Client: What chemical problem does this site pose? The target is a bacterial HicB family antitoxin from a type II toxin-antitoxin system: MKRFLVIIEQGKDNFSAYAPDLPGCVATGATYDDTLATMYEAIEFHLEAMIEDGEEIPSSPFSMTAYLAVPEPALRKAA

My starting antibody Fv is: VH: QVQLQQPGAEVVKPGASVRLSCKASGYTFTKSIINWVKQRPGQGLEWIGNIDIYYDEINHNEKFKSKATLTADTSSSTAYMQLSSLTSDDSAVYYCARQRVYSLSKEYWGQGTTLTVSS VL: DVQMTQSPASLSVSVGETVTITCRASENIRFFLAWYQQKQGKSPQLLVYAAKYLAAGVPSRFSGSGSGTQYSLKINSLQSEDFGSYYCQHLNGNPYTFGSGTKLEIK

Computed backbone of the complex, before any changes:
Amino acid sequence: MKRFLVIIEQGKDNFSAYAPDLPGCVATGATYDDTLATMYEAIEFHLEAMIEDGEEIPSSPFSMTAYLAVPEPALRKAA
Amino acid sequence: QVQLQQPGAEVVKPGASVRLSCKASGYTFTKSIINWVKQRPGQGLEWIGNIDIYYDEINHNEKFKSKATLTADTSSSTAYMQLSSLTSDDSAVYYCARQRVYSLSKEYWGQGTTLTVSS
Amino acid sequence: DVQMTQSPASLSVSVGETVTITCRASENIRFFLAWYQQKQGKSPQLLVYAAKYLAAGVPSRFSGSGSGTQYSLKINSLQSEDFGSYYCQHLNGNPYTFGSGTKLEIK
């Protein structure tokens, strides 16, 4: 079992997914859950194609993401 | 090795139709998308359309929707593009290019077929 | 349809110079953009996919960047084998429009 971080973004009319360790591998879907399920298949296809093309499967070390909320700096008062 | 084999040249008369072939080898044809691209002499690249062989879907650039018909034969791993009602404006090099399903790239291109429409 | 405005149309440059080619999309295409190189008489070859990732075997002097509507291909320390034509293509919906191309010439 290999683990890949997946990032899902909401667009105007759909969702899209990508994996930073598999550049160019993408999926889209109408909902978050559909997009995640489609991304699983996309990763399987991508790894299969990499093996067929003689490419090395990347190492995917454990990684974590976070959002940090910081205040926007105030503008300096003009003279 | 991934290869897309196209015939080098085709010469046809105006008003006729022609079917251009793109034979794939060295990969799983049924998990791929074949794109077709036109290039007139001294001109840039023009996307004609593609055929997604896994989902059995065809997408055309609207400009080419009545000109080009895209098909595939999975038993021979060959994609086809039929061009109809040929005129001199159809004289060009036509490329096929493989795109993996779920991919943002076309890594492998055929060598192109030079189509000459001549009376 | 998404329009792709590629510039410049041509460049005349010397070996060793640094070159930047740009593509502007008429709407946000996210990172759904590729760059291709075409040498005279040859089929196009993939250089960059997903805006910034180099295809296998592409030298590190090539780099892609950009987001949203603005994208660039940069060639550092140009080599003699880099002369030819360059095309961007978006992949954010039908039609998958190419840019008009940039011809890169010696001198």

Consultant: The site mixes acidic helical residues with nonpolar side chains and a neighboring strand and loop, so a binder must cover greasy surface without stranding charged or polar groups. All structures and outcomes here are predictions, with no measured affinities behind them. H: and L: mark the binder's heavy and light chains, target residues have no prefix, and numbering is sequential along each chain. The template is the best design so far.

Client: What does H:Y55K do?

Consultant: Computed binding goes up sharply. The starting design has no reliable placement on the target, whereas this variant has one, although H:Lys55 in CDR-H2 makes no lasting contact itself. A positive charge may suit the acidic surface, but the contacts do not explain the gain. This becomes the template.

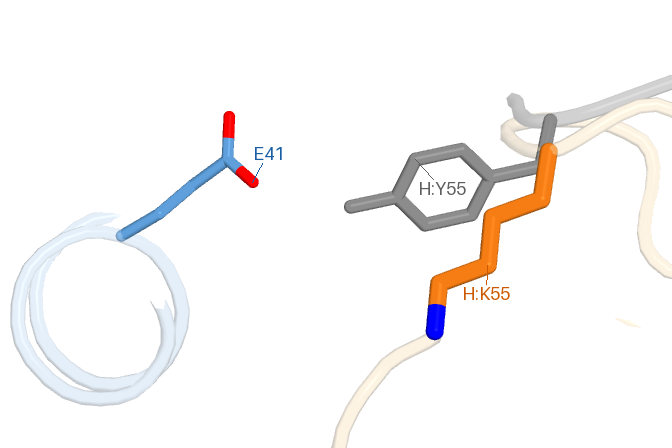
H:Y55K near target Glu41, with the old side chain gray, the new one orange and target residues blue. Throughout, dashed lines are the polar contacts of just the one model drawn; the discussion ignores those that don't recur across predictions.

Client: How about H:Y102F + H:S103G, in CDR-H3?

Consultant: It is a poorer predicted binder. H:Tyr102 lies against Thr38, Glu41, Ala42 and Phe45, hydrogen bonds to Glu41, and pairs backbone to backbone with Val26. Phenylalanine keeps all but the Glu41 bond, a plausible cost. Serine and glycine at H:103 both just graze Gly24. New salt bridges, H:Arg98 to Asp53 and H:Arg100 to Glu55, do not compensate.

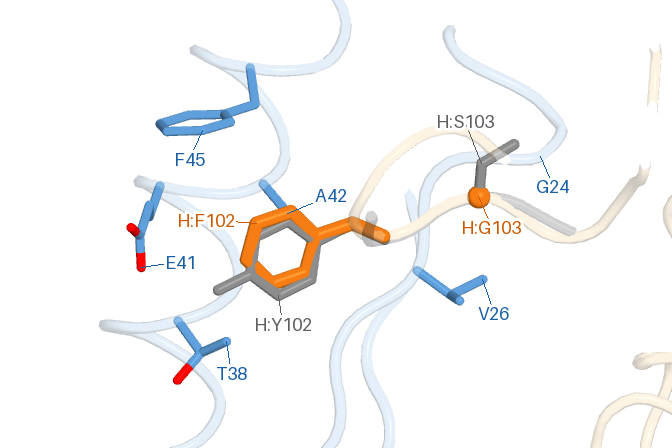
H:Y102F + H:S103G with target Gly24, Val26, Thr38, Glu41, Ala42 and Phe45.

Client: And H:Y102I + H:L104Y?

Consultant: That is computed to be highly unfavorable, and the placement becomes uncertain. In the template, H:Leu104 covers Gly24 and Val26 and makes a backbone hydrogen bond to Gly24. Isoleucine lacks the ring and hydroxyl of H:Tyr102, while tyrosine may crowd the leucine's spot. Either could be responsible.

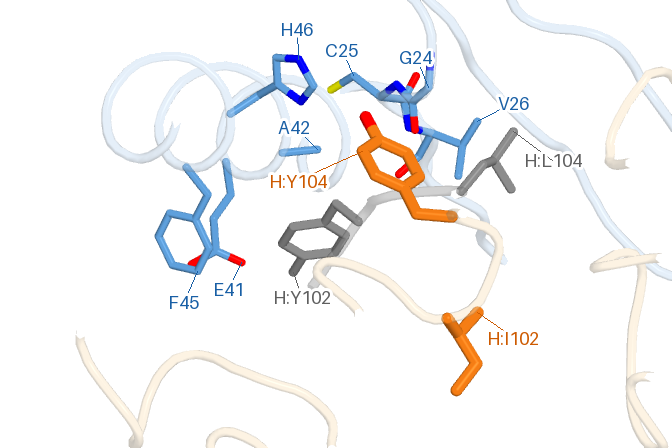
H:Y102I + H:L104Y laid onto the earlier design's pose, with target Gly24, Cys25, Val26, Glu41, Ala42, Phe45 and His46.

Client: What happens with H:Y54F + H:Y102V?

Consultant: Computed binding drops steeply, leaving no dependable pose. H:Tyr54 in CDR-H2 normally rests against Glu41 and Phe45 and, like H:Tyr102, hydrogen bonds to Glu41. The pair removes both hydroxyls and one ring, so the glutamate probably loses its partners just as the helix loses cover.

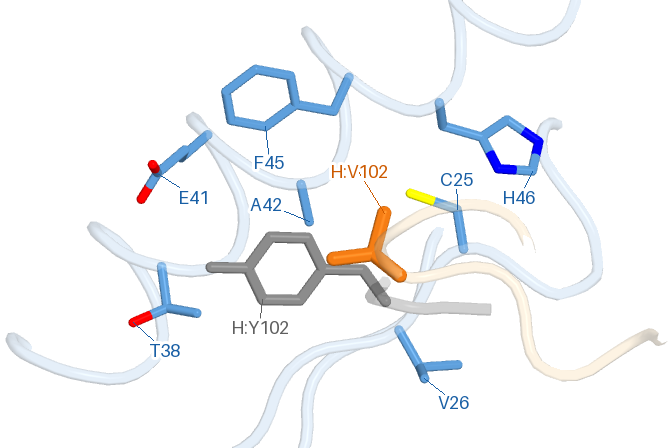
H:Y102V with target Cys25, Val26, Thr38, Glu41, Ala42, Phe45 and His46.

Client: What about H:Y54M + H:Y102H?

Consultant: It is far inferior by the score, again without a settled pose. Methionine cannot replace the hydrogen bond from H:Tyr54. Histidine offers a ring and a donor, but may be too short to reach Glu41 as H:Tyr102 does. Their separate costs are unknown.

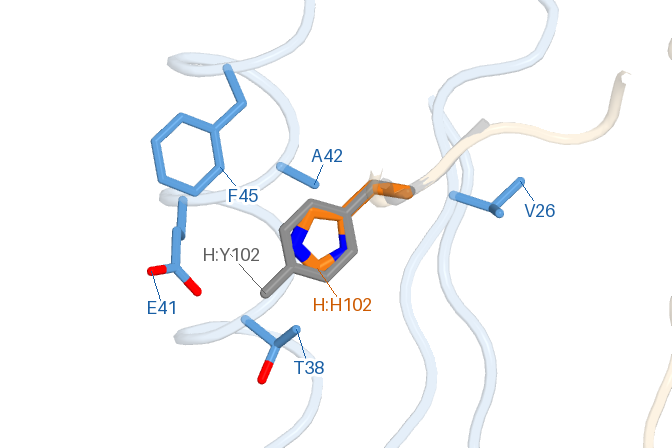
H:Y102H with target Val26, Thr38, Glu41, Ala42 and Phe45.

Client: On the light chain, how does L:F32Y + L:Y53V fare?

Consultant: This is a better predicted binder, and both edits enter the template. L:32 in CDR-L1 stays against Val26 on the strand, and L:53 in CDR-L2 stays against Pro23. With the same partners before and after, the contacts leave the improvement unexplained.

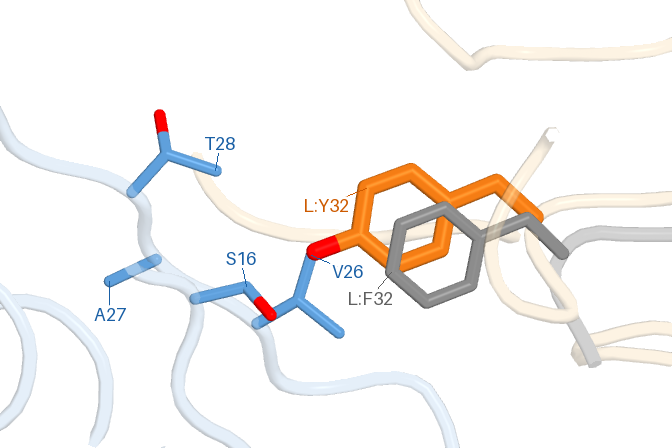
L:F32Y with target Ser16, Val26, Ala27 and Thr28.

Client: What is the effect of H:R98F + L:Y49E?

Consultant: The pair is expected to hurt. H:Arg98 only brushes Asp53, and phenylalanine makes no persistent contact. Framework residue L:Tyr49 covers Pro23 and Gly24, which glutamate scarcely reaches, so a charge seems a poor substitute for a ring here. H:Thr28 also loses its hydrogen bonds to Glu52 and L:Phe31 leaves Val26, although L:Arg30 gains a salt bridge to Glu9.

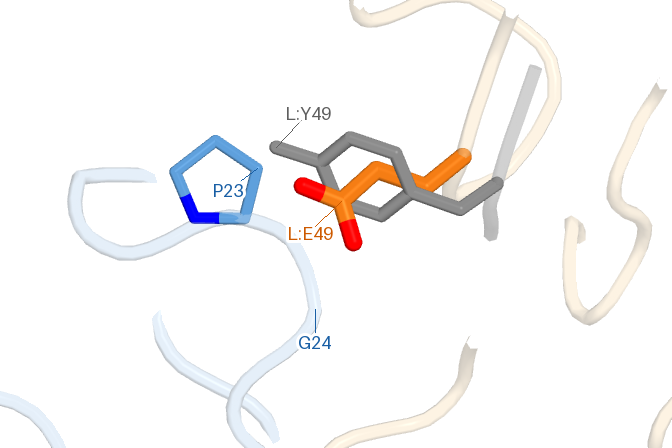
L:Y49E with target Pro23 and Gly24.

Client: And H:Y102D alone?

Consultant: Computed binding goes down a long way, and no trustworthy pose remains. Aspartate gives up the ring that spans Thr38, Ala42 and Phase45's side of the helix, and would put negative charge beside Glu41. Lost packing and repulsion are both likely causes.

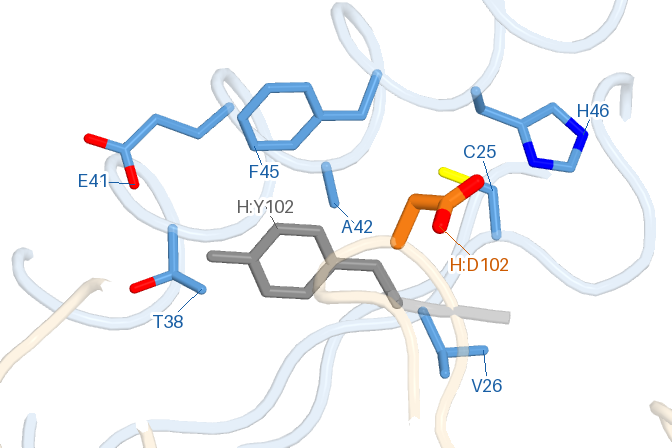
H:Y102D with target Cys25, Val26, Thr38, Glu41, Ala42, Phe45 and His46.

Client: How does H:K31L + L:Y32L come out?

Consultant: It is a much poorer predicted binder, with an unresolved placement. H:Lys31 in CDR-H1 lays its chain against Phe45 and forms a salt bridge with Glu48, which leucine cannot do. The other edit removes the ring of L:Tyr32 from Val26, so two separate parts of the interface are disturbed.

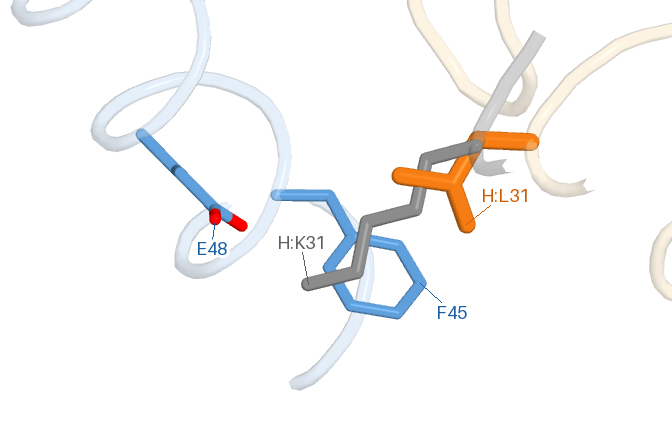
H:K31L with target Phe45 and Glu48.

Client: What if the pair is H:K31L + L:R30K?

Consultant: Computed binding goes down, though the pose survives. H:Leu31 keeps Phe45 but loses the Glu48 bridge. L:Arg30 hydrogen bonds to Asn14 and leans on Ser16, whereas lysine bridges to Glu9 and hydrogen bonds to Ser16. The H:Thr28 bonds to Glu52 and the L:Phe31 contact with Val26 also vanish. The milder loss hints that L:Y32L contributes to the previous variant's collapse.

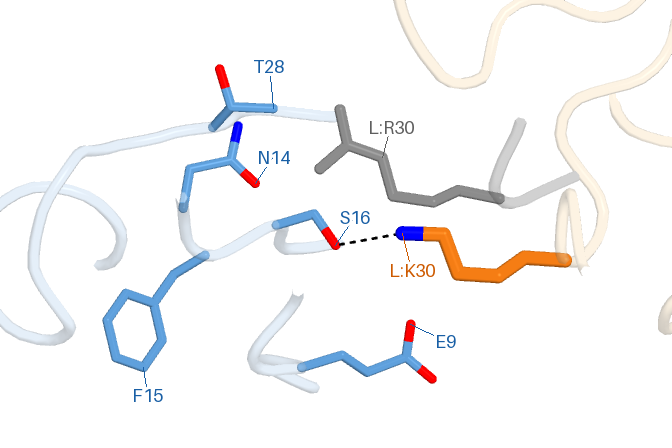
L:R30K with target Glu9, Asn14, Phe15, Ser16 and Thr28.

Client: What about H:Y102F by itself?

Consultant: It is computed to be unfavorable. The ring keeps its four helix neighbors and the backbone still pairs with Val26, but the Glu41 hydrogen bond disappears. This isolates the tyrosine hydroxyl and suggests that its bond is worth keeping.

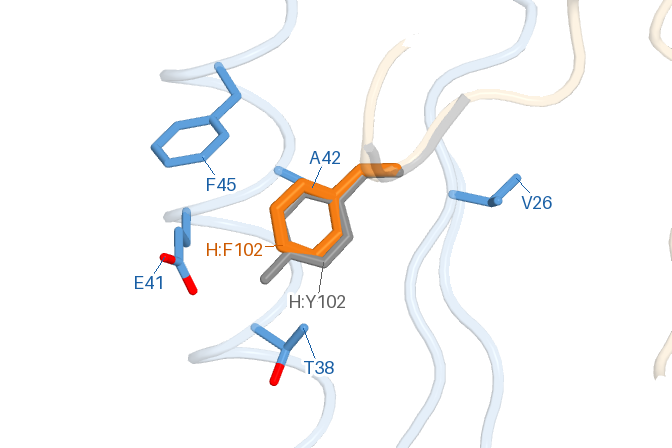
H:Y102F with target Val26, Thr38, Glu41, Ala42 and Phe45.

Client: And H:S103F + H:L104A?

Consultant: That is expected to hurt badly. H:Phe103 settles against Gly24 and His46, where serine hardly engages the target. H:Ala104 retains the backbone bond to Gly24 but loses leucine's packing against Gly24 and Val26, and L:Phe31 also comes off Val26. Added bulk next door apparently cannot make up for uncovering the valine.

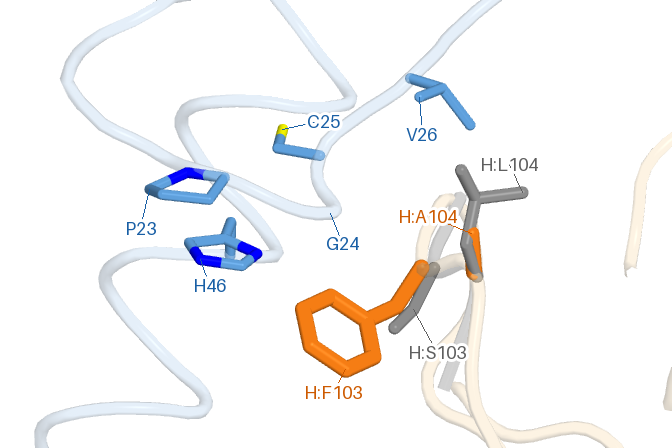
H:S103F + H:L104A with target Pro23, Gly24, Cys25, Val26 and His46.

Client: How does H:R100F + L:F31L do?

Consultant: By the score it is greatly inferior. Phenylalanine keeps H:Arg100's contact with Ala49 but forfeits its salt bridges to Glu52 and Asp53. L:Phe31 sits against Tyr18 and Val26, and leucine holds neither. H:Thr28 also releases Glu52. H:Lys106 picks up bridges to Asp53 and Glu55, which seem insufficient to offset these losses.

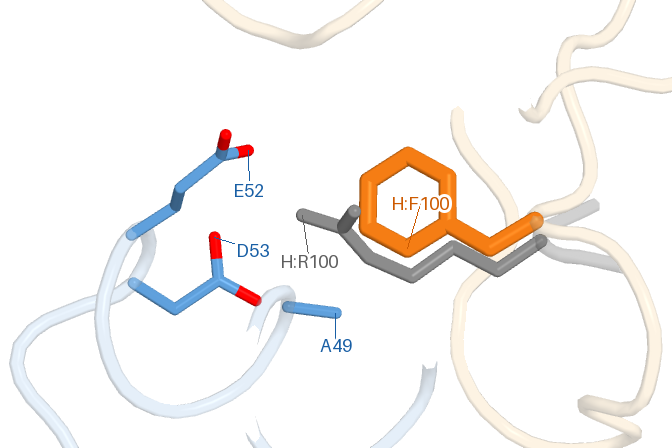
H:R100F with target Ala49, Glu52 and Asp53.

Client: What does H:K31R + H:E107I give?

Consultant: Computed binding goes up, and both edits join the template. Arginine preserves lysine's Phe45 contact and Glu48 salt bridge. Neither residue at H:107 in CDR-H3 holds on to the target, but H:Lys106 gains bridges to Asp53 and Glu55, while H:Thr28 loses its backbone bond to Glu52. Removing the neighboring acid may free that lysine, though neither edit can be credited alone.

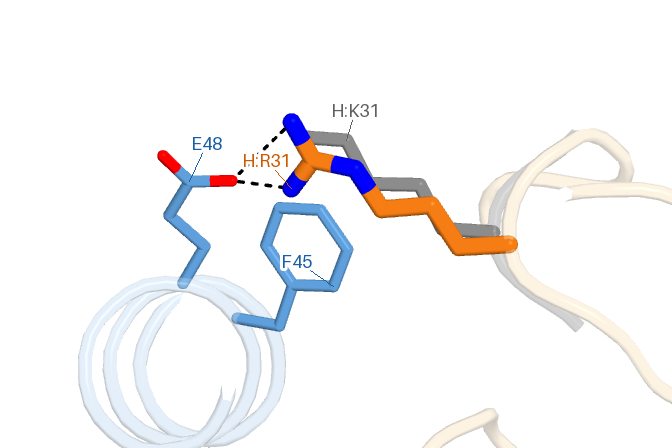
H:K31R with target Phe45 and Glu48.

Client: What about H:Y102L + H:S105E?

Consultant: The combination is computed to be strongly unfavorable. H:Leu102 keeps the Val26 backbone bond and touches Thr38, Glu41 and Ala42, but loses Phe45 and the Glu41 hydrogen bond. H:Ser105 skims Pro23, Gly24 and His46, while glutamate presses against His46 and hydrogen bonds to it. That gain does not rescue the variant, and another acid may itself be unwelcome.

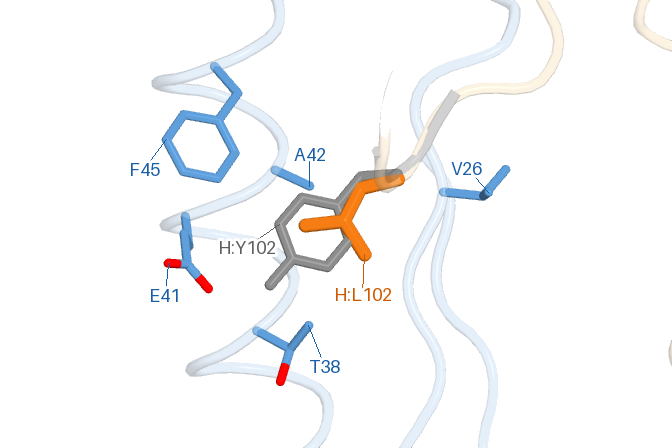
H:Y102L with target Val26, Thr38, Glu41, Ala42 and Phe45.

Client: And L:V53Y + L:N94T?

Consultant: Computed binding is essentially unchanged, so the template stays. Restored L:Tyr53 meets Pro23 as valine does, and L:94 in CDR-L3 has no regular target partner either way. This hints that L:F32Y supplies the earlier light-chain gain, without isolating it.

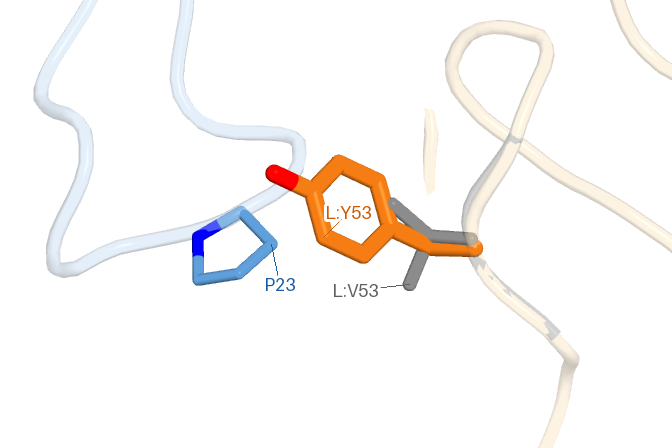
L:V53Y with target Pro23.

Client: Which design comes out best overall?

Consultant: The one carrying H:K31R + H:Y55K + H:E107I + L:F32Y + L:Y53V, a far better predicted binder than the start, with a confidently modelled interface: VH: QVQLQQPGAEVVKPGASVRLSCKASGYTFTRSIINWVKQRPGQGLEWIGNIDIYKDEINHNEKFKSKATLTADTSSSTAYMQLSSLTSDDSAVYYCARQRVYSLSKIYWGQGTTLTVSS VL: DVQMTQSPASLSVSVGETVTITCRASENIRFYLAWYQQKQGKSPQLLVYAAKVLAAGVPSRFSGSGSGTQYSLKINSLQSEDFGSYYCQHLNGNPYTFGSGTKLEIK

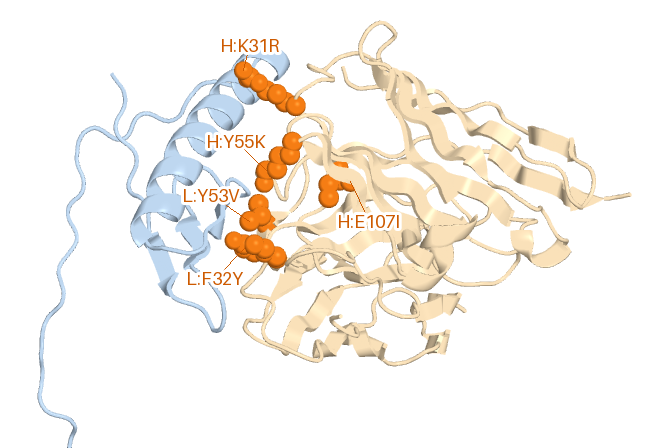
The whole final complex, with the target pale blue, the binder pale orange and side chains that differ from the start as orange spheres.

Client: So what does this target want from a binder?

Consultant: The predictions favor tyrosine at H:102, with its ring across the helix, hydroxyl at Glu41 and backbone paired with Val26. Every variant replacing it fares worse. H:Tyr54 shares Glu41 and joins H:Val101 against Phase45.

Along the strand and loop, they favor leucine at H:104 and aromatic rings at L:31, L:32 and L:49, covering Tyr18, Pro23, Gly24 and Val26, although that evidence comes from paired edits. L:53 accepts valine or tyrosine.

At the acidic edge, they favor positive side chains: H:Arg31 for Glu48, H:Arg100 for Asp53, and H:Lys106 for Asp53 and Glu55, with H:Tyr27 and H:Thr28 meeting Glu52. Lysine is also preferred over tyrosine at H:55, despite lacking a steady partner. They argue against acids at H:102 or L:49, shrinking the side chains over Val26, and trading salt bridges for purely nonpolar contact.